User: The target is a carboxypeptidase regulatory-like domain-containing protein from a Flavobacteriales bacterium.
Target sequence: MKNLYFILLLLLFFSCSKGPGEGGTSMINGRVIHYTTEYNTQTSTNDTLYFPKAGKDVYIIYGNDIHDIYDDNVETDWNGNFQFDFLRKGEYVIYTYIDSNLTGSVDYDFPVFRNITINDNNSINTVNEFILEN
Starting binder sequence: NEEEEFTEEEIEKILRYAEYYLNQAERLKAGEPGFETAEELKQAVTYLRYYLERFRRQGNEEYAAALEEKISAIEEALKELQ

The predicted pose of the binder on its target:
Amino acid sequence: MKNLYFILLLLLFFSCSKGPGEGGTSMINGRVIHYTTEYNTQTSTNDTLYFPKAGKDVYIIYGNDIHDIYDDNVETDWNGNFQFDFLRKGEYVIYTYIDSNLTGSVDYDFPVFRNITINDNNSINTVNEFILEN
Amino acid sequence: NEEEEFTEEEIEKILRYAEYYLNQAERLKAGEPGFETAEELKQAVTYLRYYLERFRRQGNEEYAAALEEKISAIEEALKELQ
């Protein structure tokens, strides 16, 4: 009788795991690259120019559901890099928008997602670069 | 309540992104390096199909056919990945 209660109580302690979020020792980083395409009259072809995008908002969802509201956001630095610090183990979604606001009047931005799992404490986890038309 | 119409430039940008995702799907199928995972391609298709429905509601049938062709090709490539 008493040993069963002790075993049951131990099982309750194992259910106190935390999910994704702040309060950990790991990080997620990445980079945002923009590109433009311009006609080259000397070659009669289009040239594509790639550059890191500074000041770009990047969003994080603590979890694996792209429909969730973001939990935090950062801006890219002048080399297009971003970082989310102090993360626990778990699943995350990182996203940013392709800027479709060519005239200042856009109904809907197009999100681009990166799914990543932090499996270890004290880890650096890099998402694939965002390659976005400017 | 009226949904704002896409400009032709915006439509062309959406079609270029569908082409980008198709290229990424083909790279993944070929085992070549790329930026998008199978899950990320599925997420992109969800949003591309939202744009497809908007093209149809706005009467942009030729653009809708072009977009659907690219979406269907992405989905076919994803099926071949299991």

Reply: None of these binders has been made or tested, so every structure and binding effect here is a prediction.

User: What does p.Glu40Asp do to the starting binder?

Reply: Predicted binding is far weaker. Glu40, on the binder's second helix, lies against target Phe113 and Arg114, forms a salt bridge with that arginine and hydrogen-bonds to the Asn115 backbone. With aspartate, the model finds no reliable binding arrangement. The charge is the same, so the shorter reach is the likely problem. The starting binder remains the baseline.

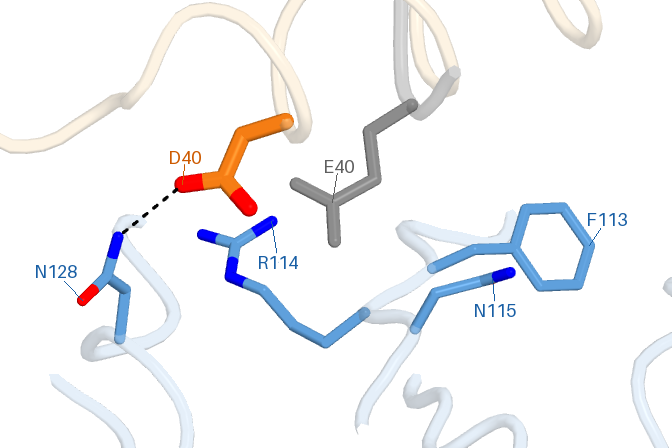
Close-up of p.Glu40Asp, with the old side chain in gray, the new one in orange and target Phe113, Arg114, Asn115 and Asn128 in blue. Only one of the repeated predictions is pictured each time, with dashes for its possible hydrogen bonds; the discussion ignores those that don't recur across predictions.

User: What about p.Tyr17Ile, in the first helix?

Reply: Predicted affinity increases. Tyrosine rests against target Ile98, whereas isoleucine reaches both Ile98 and Phe110, and binder Tyr20 now meets target Ile131. A compact, nonpolar side chain seems to fit this hydrophobic patch better. This candidate becomes the baseline.

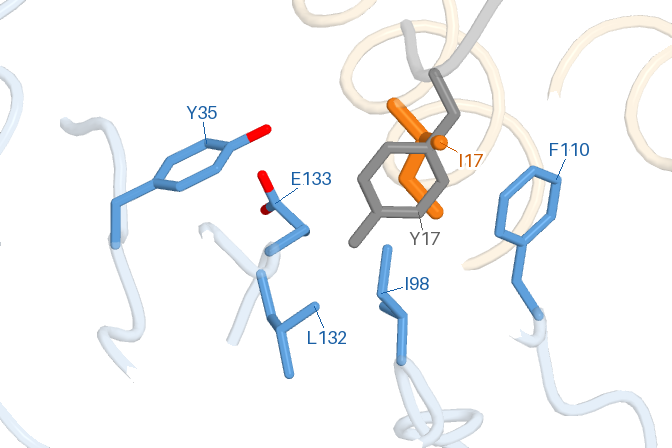
The p.Tyr17Ile site with target Ile98, Phe110 and Glu133.

User: And p.Ala44Val, in the second helix?

Reply: It is a poorer predicted binder, so Ala44 stays. Alanine only grazes target Phe110. Valine presses against that ring, but binder Tyr21 loses its own contact with it, which suggests that extra bulk crowds the site.

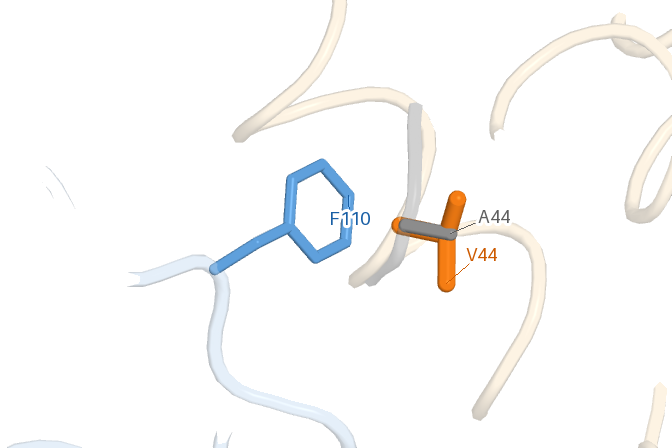
The edit p.Ala44Val beside target Phe110.

User: How does p.Ala44Asn compare with the baseline?

Reply: It is less likely to bind, by the model, and is dropped. Asparagine also makes fuller contact with target Phe110 than alanine does. Since both a polar and a nonpolar replacement fall short, size is the likelier common cause.

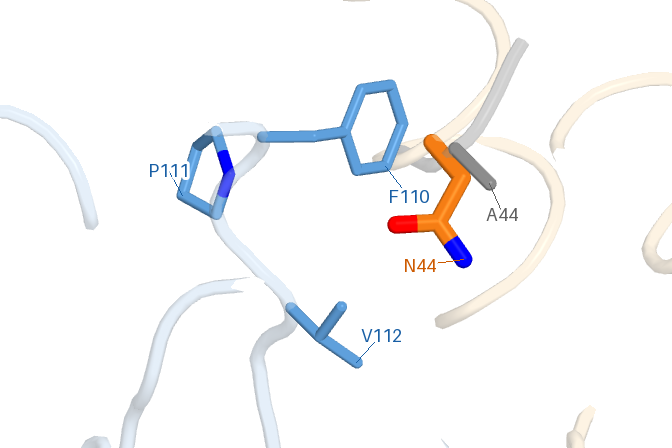
The edit p.Ala44Asn with target Phe110, Pro111 and Val112.

User: What happens with p.Ile17Phe/p.Ala44Ile?

Reply: Predicted affinity decreases sharply, and the baseline holds. Binder Ile17 and Ala44 both border target Phe110, and with both enlarged, no dependable complex emerges. Overcrowding is plausible, though neither edit can be blamed individually.

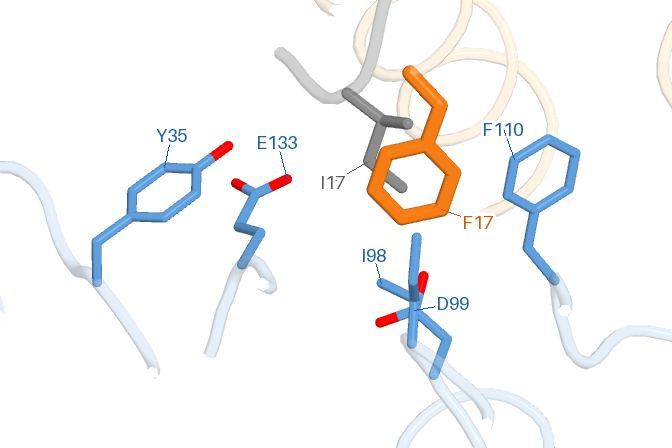
The p.Ile17Phe site with target Tyr35, Ile98 and Phe110.

User: What about p.Glu4Asp/p.Glu10Asp?

Reply: Predicted binding is essentially unchanged, so neither edit is kept. In the binder's opening loop, Glu4 touches target Ser105, while Asp4 has no lasting partner. On the first helix, position 10 meets target Leu102 with either acid. Glutamate's extra length appears to matter little here.

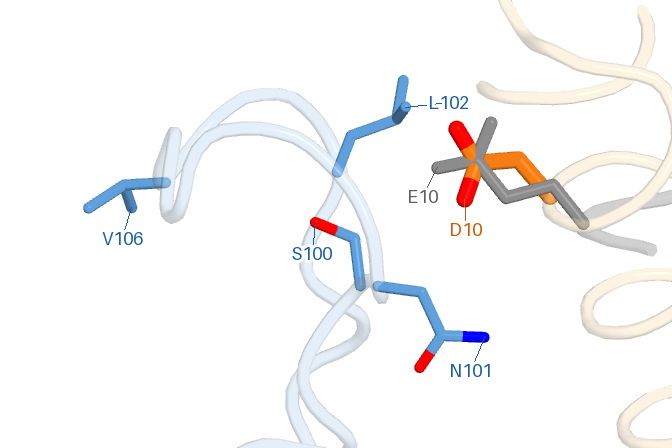
The p.Glu10Asp site with target Ser100, Asn101 and Leu102.

User: And reversing a charge with p.Glu4Lys?

Reply: Predicted affinity stays about level, and Glu4 remains. Lysine gives up the contact with target Ser105, while binder Tyr51 gains a hydrogen bond to the target's Asp109 backbone. The charge at this loop position seems unimportant.

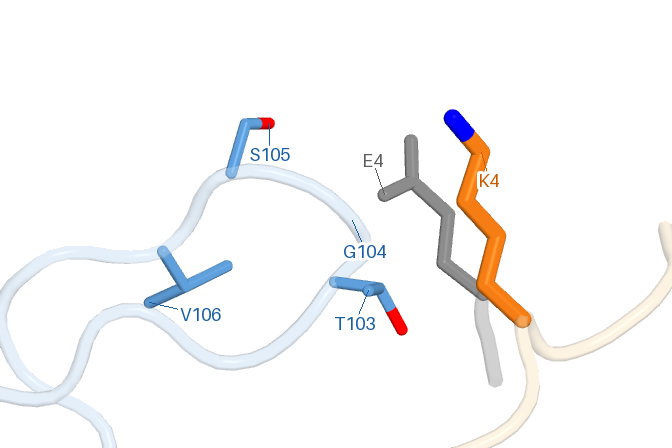
The edit p.Glu4Lys near target Thr103, Ser105 and Val106.

User: What does p.Tyr47Val do, in the second helix?

Reply: This candidate is a better predicted binder and becomes the baseline. Tyrosine spans target Phe110, Pro111 and Phe113, and valine keeps Phe110 and Pro111. Elsewhere, binder Glu9 meets target Leu102, Glu10 meets target Tyr108, and Tyr51 hydrogen-bonds to the target's Asp109 backbone, although Arg16 loses a nonpolar contact with target Glu133. The smaller hydrophobic side chain may let the binder settle more comfortably.

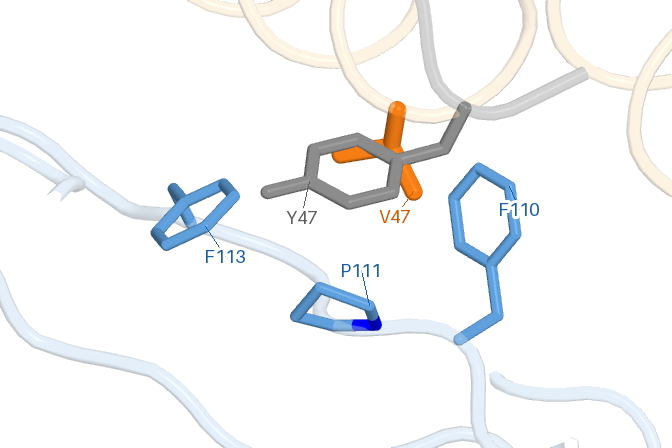
The edit p.Tyr47Val against target Phe110, Pro111 and Phe113.

User: How does p.Ala44Asn fare with Val47 in place?

Reply: The candidate is much less likely to bind, by the model, and Ala44 is retained. Where alanine just brushes target Phe110, asparagine now hydrogen-bonds to the target's Pro111 backbone. That bond probably cannot repay the cost of fitting a larger residue into a tight space.

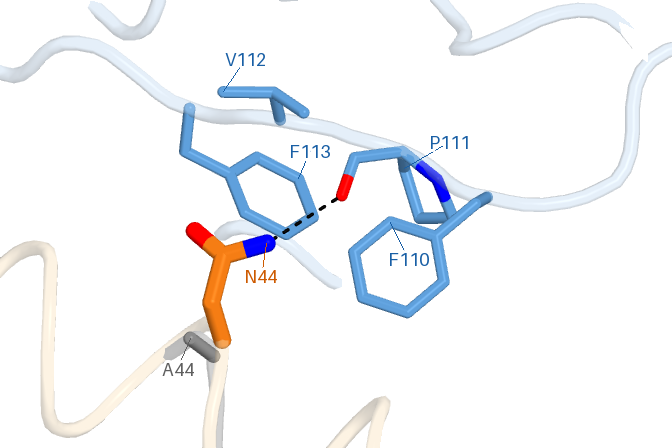
The p.Ala44Asn site with target Phe110, Pro111, Val112 and Phe113.

User: What about p.Glu4Pro?

Reply: It is a comparable predicted binder, and the baseline stands. Glu4 now lies against target Tyr108 and hydrogen-bonds to it through its own backbone. Proline does both too, so the acidic group appears dispensable.

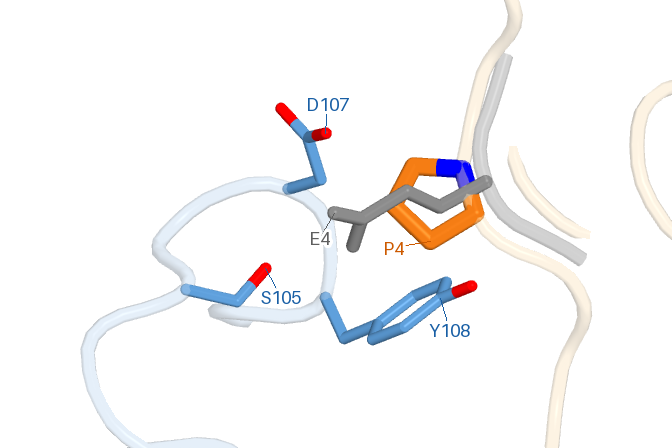
The edit p.Glu4Pro with target Ser105, Asp107 and Tyr108.

User: And p.Glu10Ala/p.Val47Glu?

Reply: Predicted binding is weaker, so both edits are discarded. Position 10 trades target Tyr108 for Leu102, while Glu47 sits against target Phe110 and Pro111, as valine does. Binder Glu40 and Gln43 lose their hydrogen bonds to target Asn115, and new contacts with target Glu133 and Tyr35 do not make up the difference. A charge on a hydrophobic surface is a plausible cost, but the effects of the edits cannot be separated.

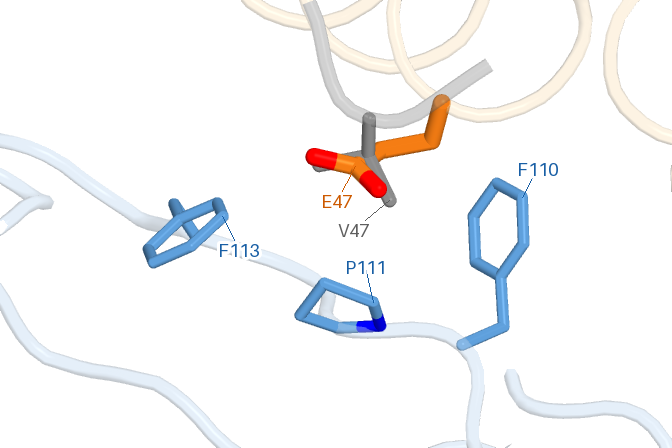
The p.Val47Glu site with target Phe110, Pro111 and Phe113.

User: What comes of p.Glu10Tyr/p.Phe35Met?

Reply: Predicted binding is stronger, and both edits enter the baseline. Glu10 simply touches target Tyr108, whereas Tyr10 hydrogen-bonds to its backbone and rests against target Ser100. In the loop between the binder's helices, Met35 keeps phenylalanine's backbone hydrogen bond to target Asn128 and its contact with Ile131, and also lies along Asn128 and Glu129. Binder Glu9 lets go of target Leu102. Tyrosine's reach, methionine's flexibility or both could account for the gain.

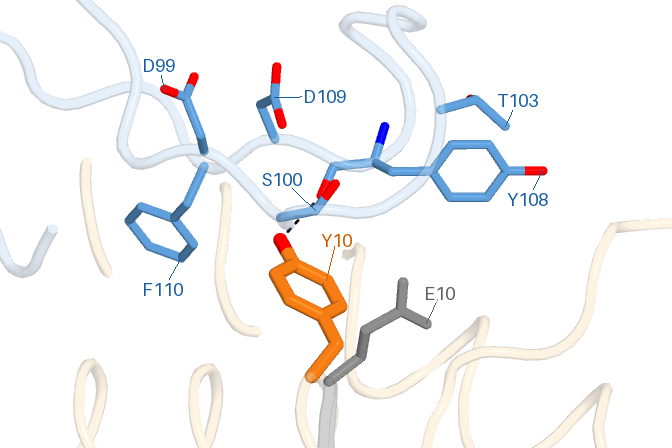
The p.Glu10Tyr site with target Ser100, Tyr108 and Phe110.

User: What about p.Leu48Met/p.Arg54Trp, both in the second helix?

Reply: This is a much poorer predicted binder, and it is not kept. Met48 touches target Phe110, as leucine does. Arg54 hydrogen-bonds to the target's Asp107 backbone and lies along Tyr108, but tryptophan only skims Tyr108. The whole binder shifts, parting Glu4 from target Tyr108, Tyr10 from Ser100 and Lys13 from Asp99. The contacts cast suspicion on the bulky tryptophan, though neither edit appears alone.

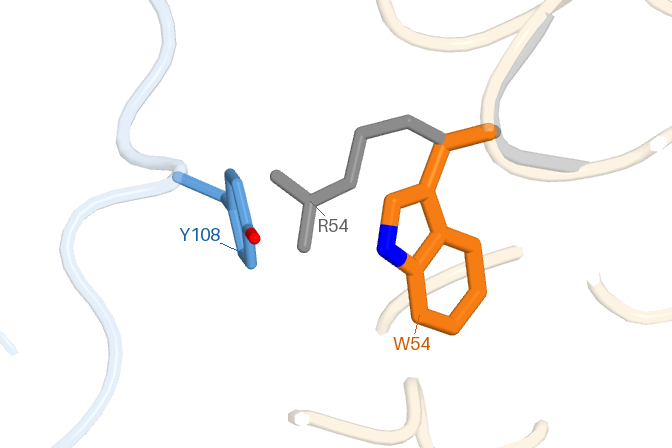
The p.Arg54Trp site beside target Tyr108, with the previous binder overlaid on the new pose.

User: How does p.Glu40Asp behave on this baseline?

Reply: Predicted affinity decreases steeply, so Glu40 stays. Aspartate forms a salt bridge with target Arg114 and a hydrogen bond to Asn128, but loses Phe113 and the Asn115 backbone. Binder Gln43 also leaves target Ile66, and Met35 loses side-chain contact with target Asn128 and Glu129, despite new contacts for Tyr20 and Met35 elsewhere. Again, charge seems insufficient without glutamate's length.

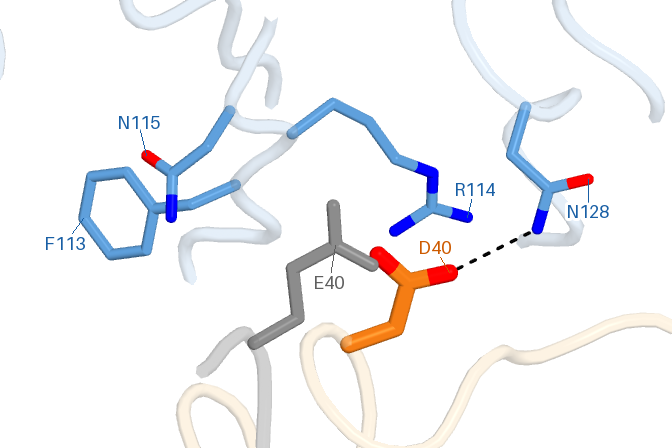
The edit p.Glu40Asp among target Phe113, Arg114, Asn115 and Asn128.

User: And p.Glu9Ala, in the first helix?

Reply: The candidate is about as likely to bind, by the model, and the baseline is unchanged. Neither Glu9 nor Ala9 makes a consistent contact with the target, so trimming this side chain has little to disturb.

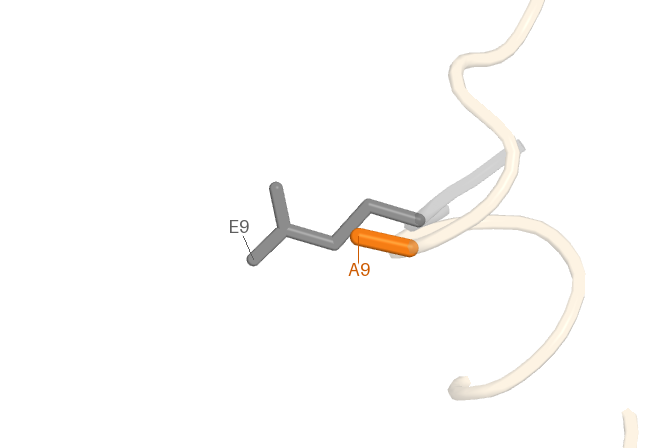
The edit p.Glu9Ala, with no target residue near enough to be drawn.

User: What does p.Leu48Phe do?

Reply: Predicted binding is much the same, and Leu48 stays. Either side chain meets target Phe110, so this position seems to have room for a ring. The hydrogen bonds from binder Glu4 to target Tyr108 and from binder Arg54 to target Asp107 disappear without evident cost, suggesting that they are not essential.

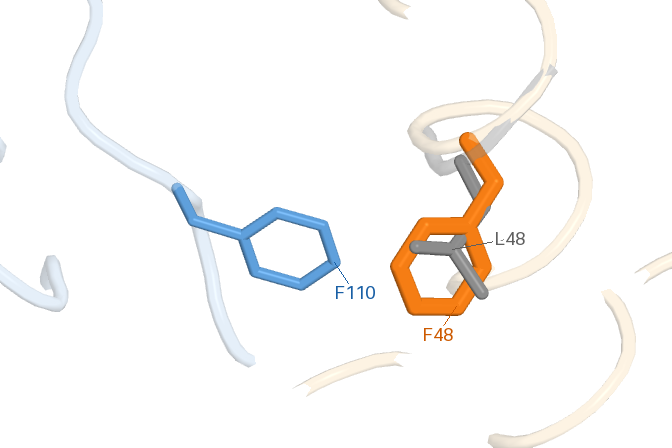
The edit p.Leu48Phe beside target Phe110.

User: What about p.Tyr21Phe, in the first helix?

Reply: Predicted affinity holds roughly steady, so Tyr21 is retained. Both rings lie against target Phe110, and the hydroxyl apparently contributes little.

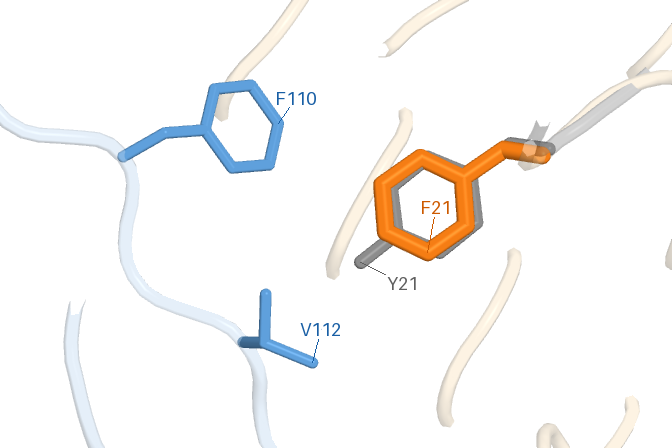
The edit p.Tyr21Phe with target Phe110 and Val112.

User: Which design is best overall?

Reply: The baseline carrying p.Glu10Tyr/p.Tyr17Ile/p.Phe35Met/p.Tyr47Val is a far better predicted binder than the start, and its interface is modelled with confidence.
Its sequence is: NEEEEFTEEYIEKILRIAEYYLNQAERLKAGEPGMETAEELKQAVTVLRYYLERFRRQGNEEYAAALEEKISAIEEALKELQ

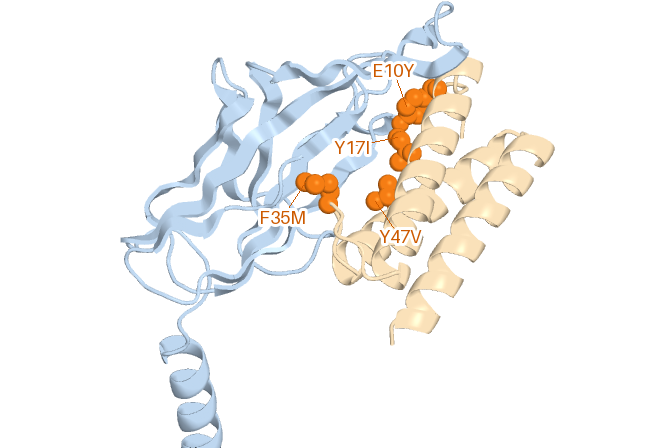
The whole final complex, with the target in pale blue, the binder in pale orange and the side chains that differ from the start as orange spheres.

User: What does this target want from a binder?

Reply: The predictions favor a well-fitted hydrophobic surface around target Phe110, extending to Ile98, Pro111 and Phe113. Binder Ile17, Tyr21, Val47, Leu48 and Tyr51 supply it. Compact aliphatic side chains do better than tyrosine at 17 and 47, phenylalanine is tolerated at 21 and 48, and position 44 does best as a small alanine.

Polar contacts surround that core. On one side, binder Glu40 needs its length to reach target Phe113 and the Asn115 backbone, while Gln43 hydrogen-bonds to Asn115 and Glu36 pairs with Arg114. On the other, binder Tyr10, Tyr51 and Arg54 hydrogen-bond to the target backbone from Asp107 to Asp109. Binder Lys13 and Arg16 engage target Asp99 and Glu133, and Met35, favored together with Tyr10, covers target Asn128, Glu129 and Ile131. Positions 4 and 9 appear permissive.

The predictions argue against shortening Glu40 or enlarging Ala44. More tentatively, since each comes paired with another edit, they also discourage a charge at 47 and tryptophan at 54.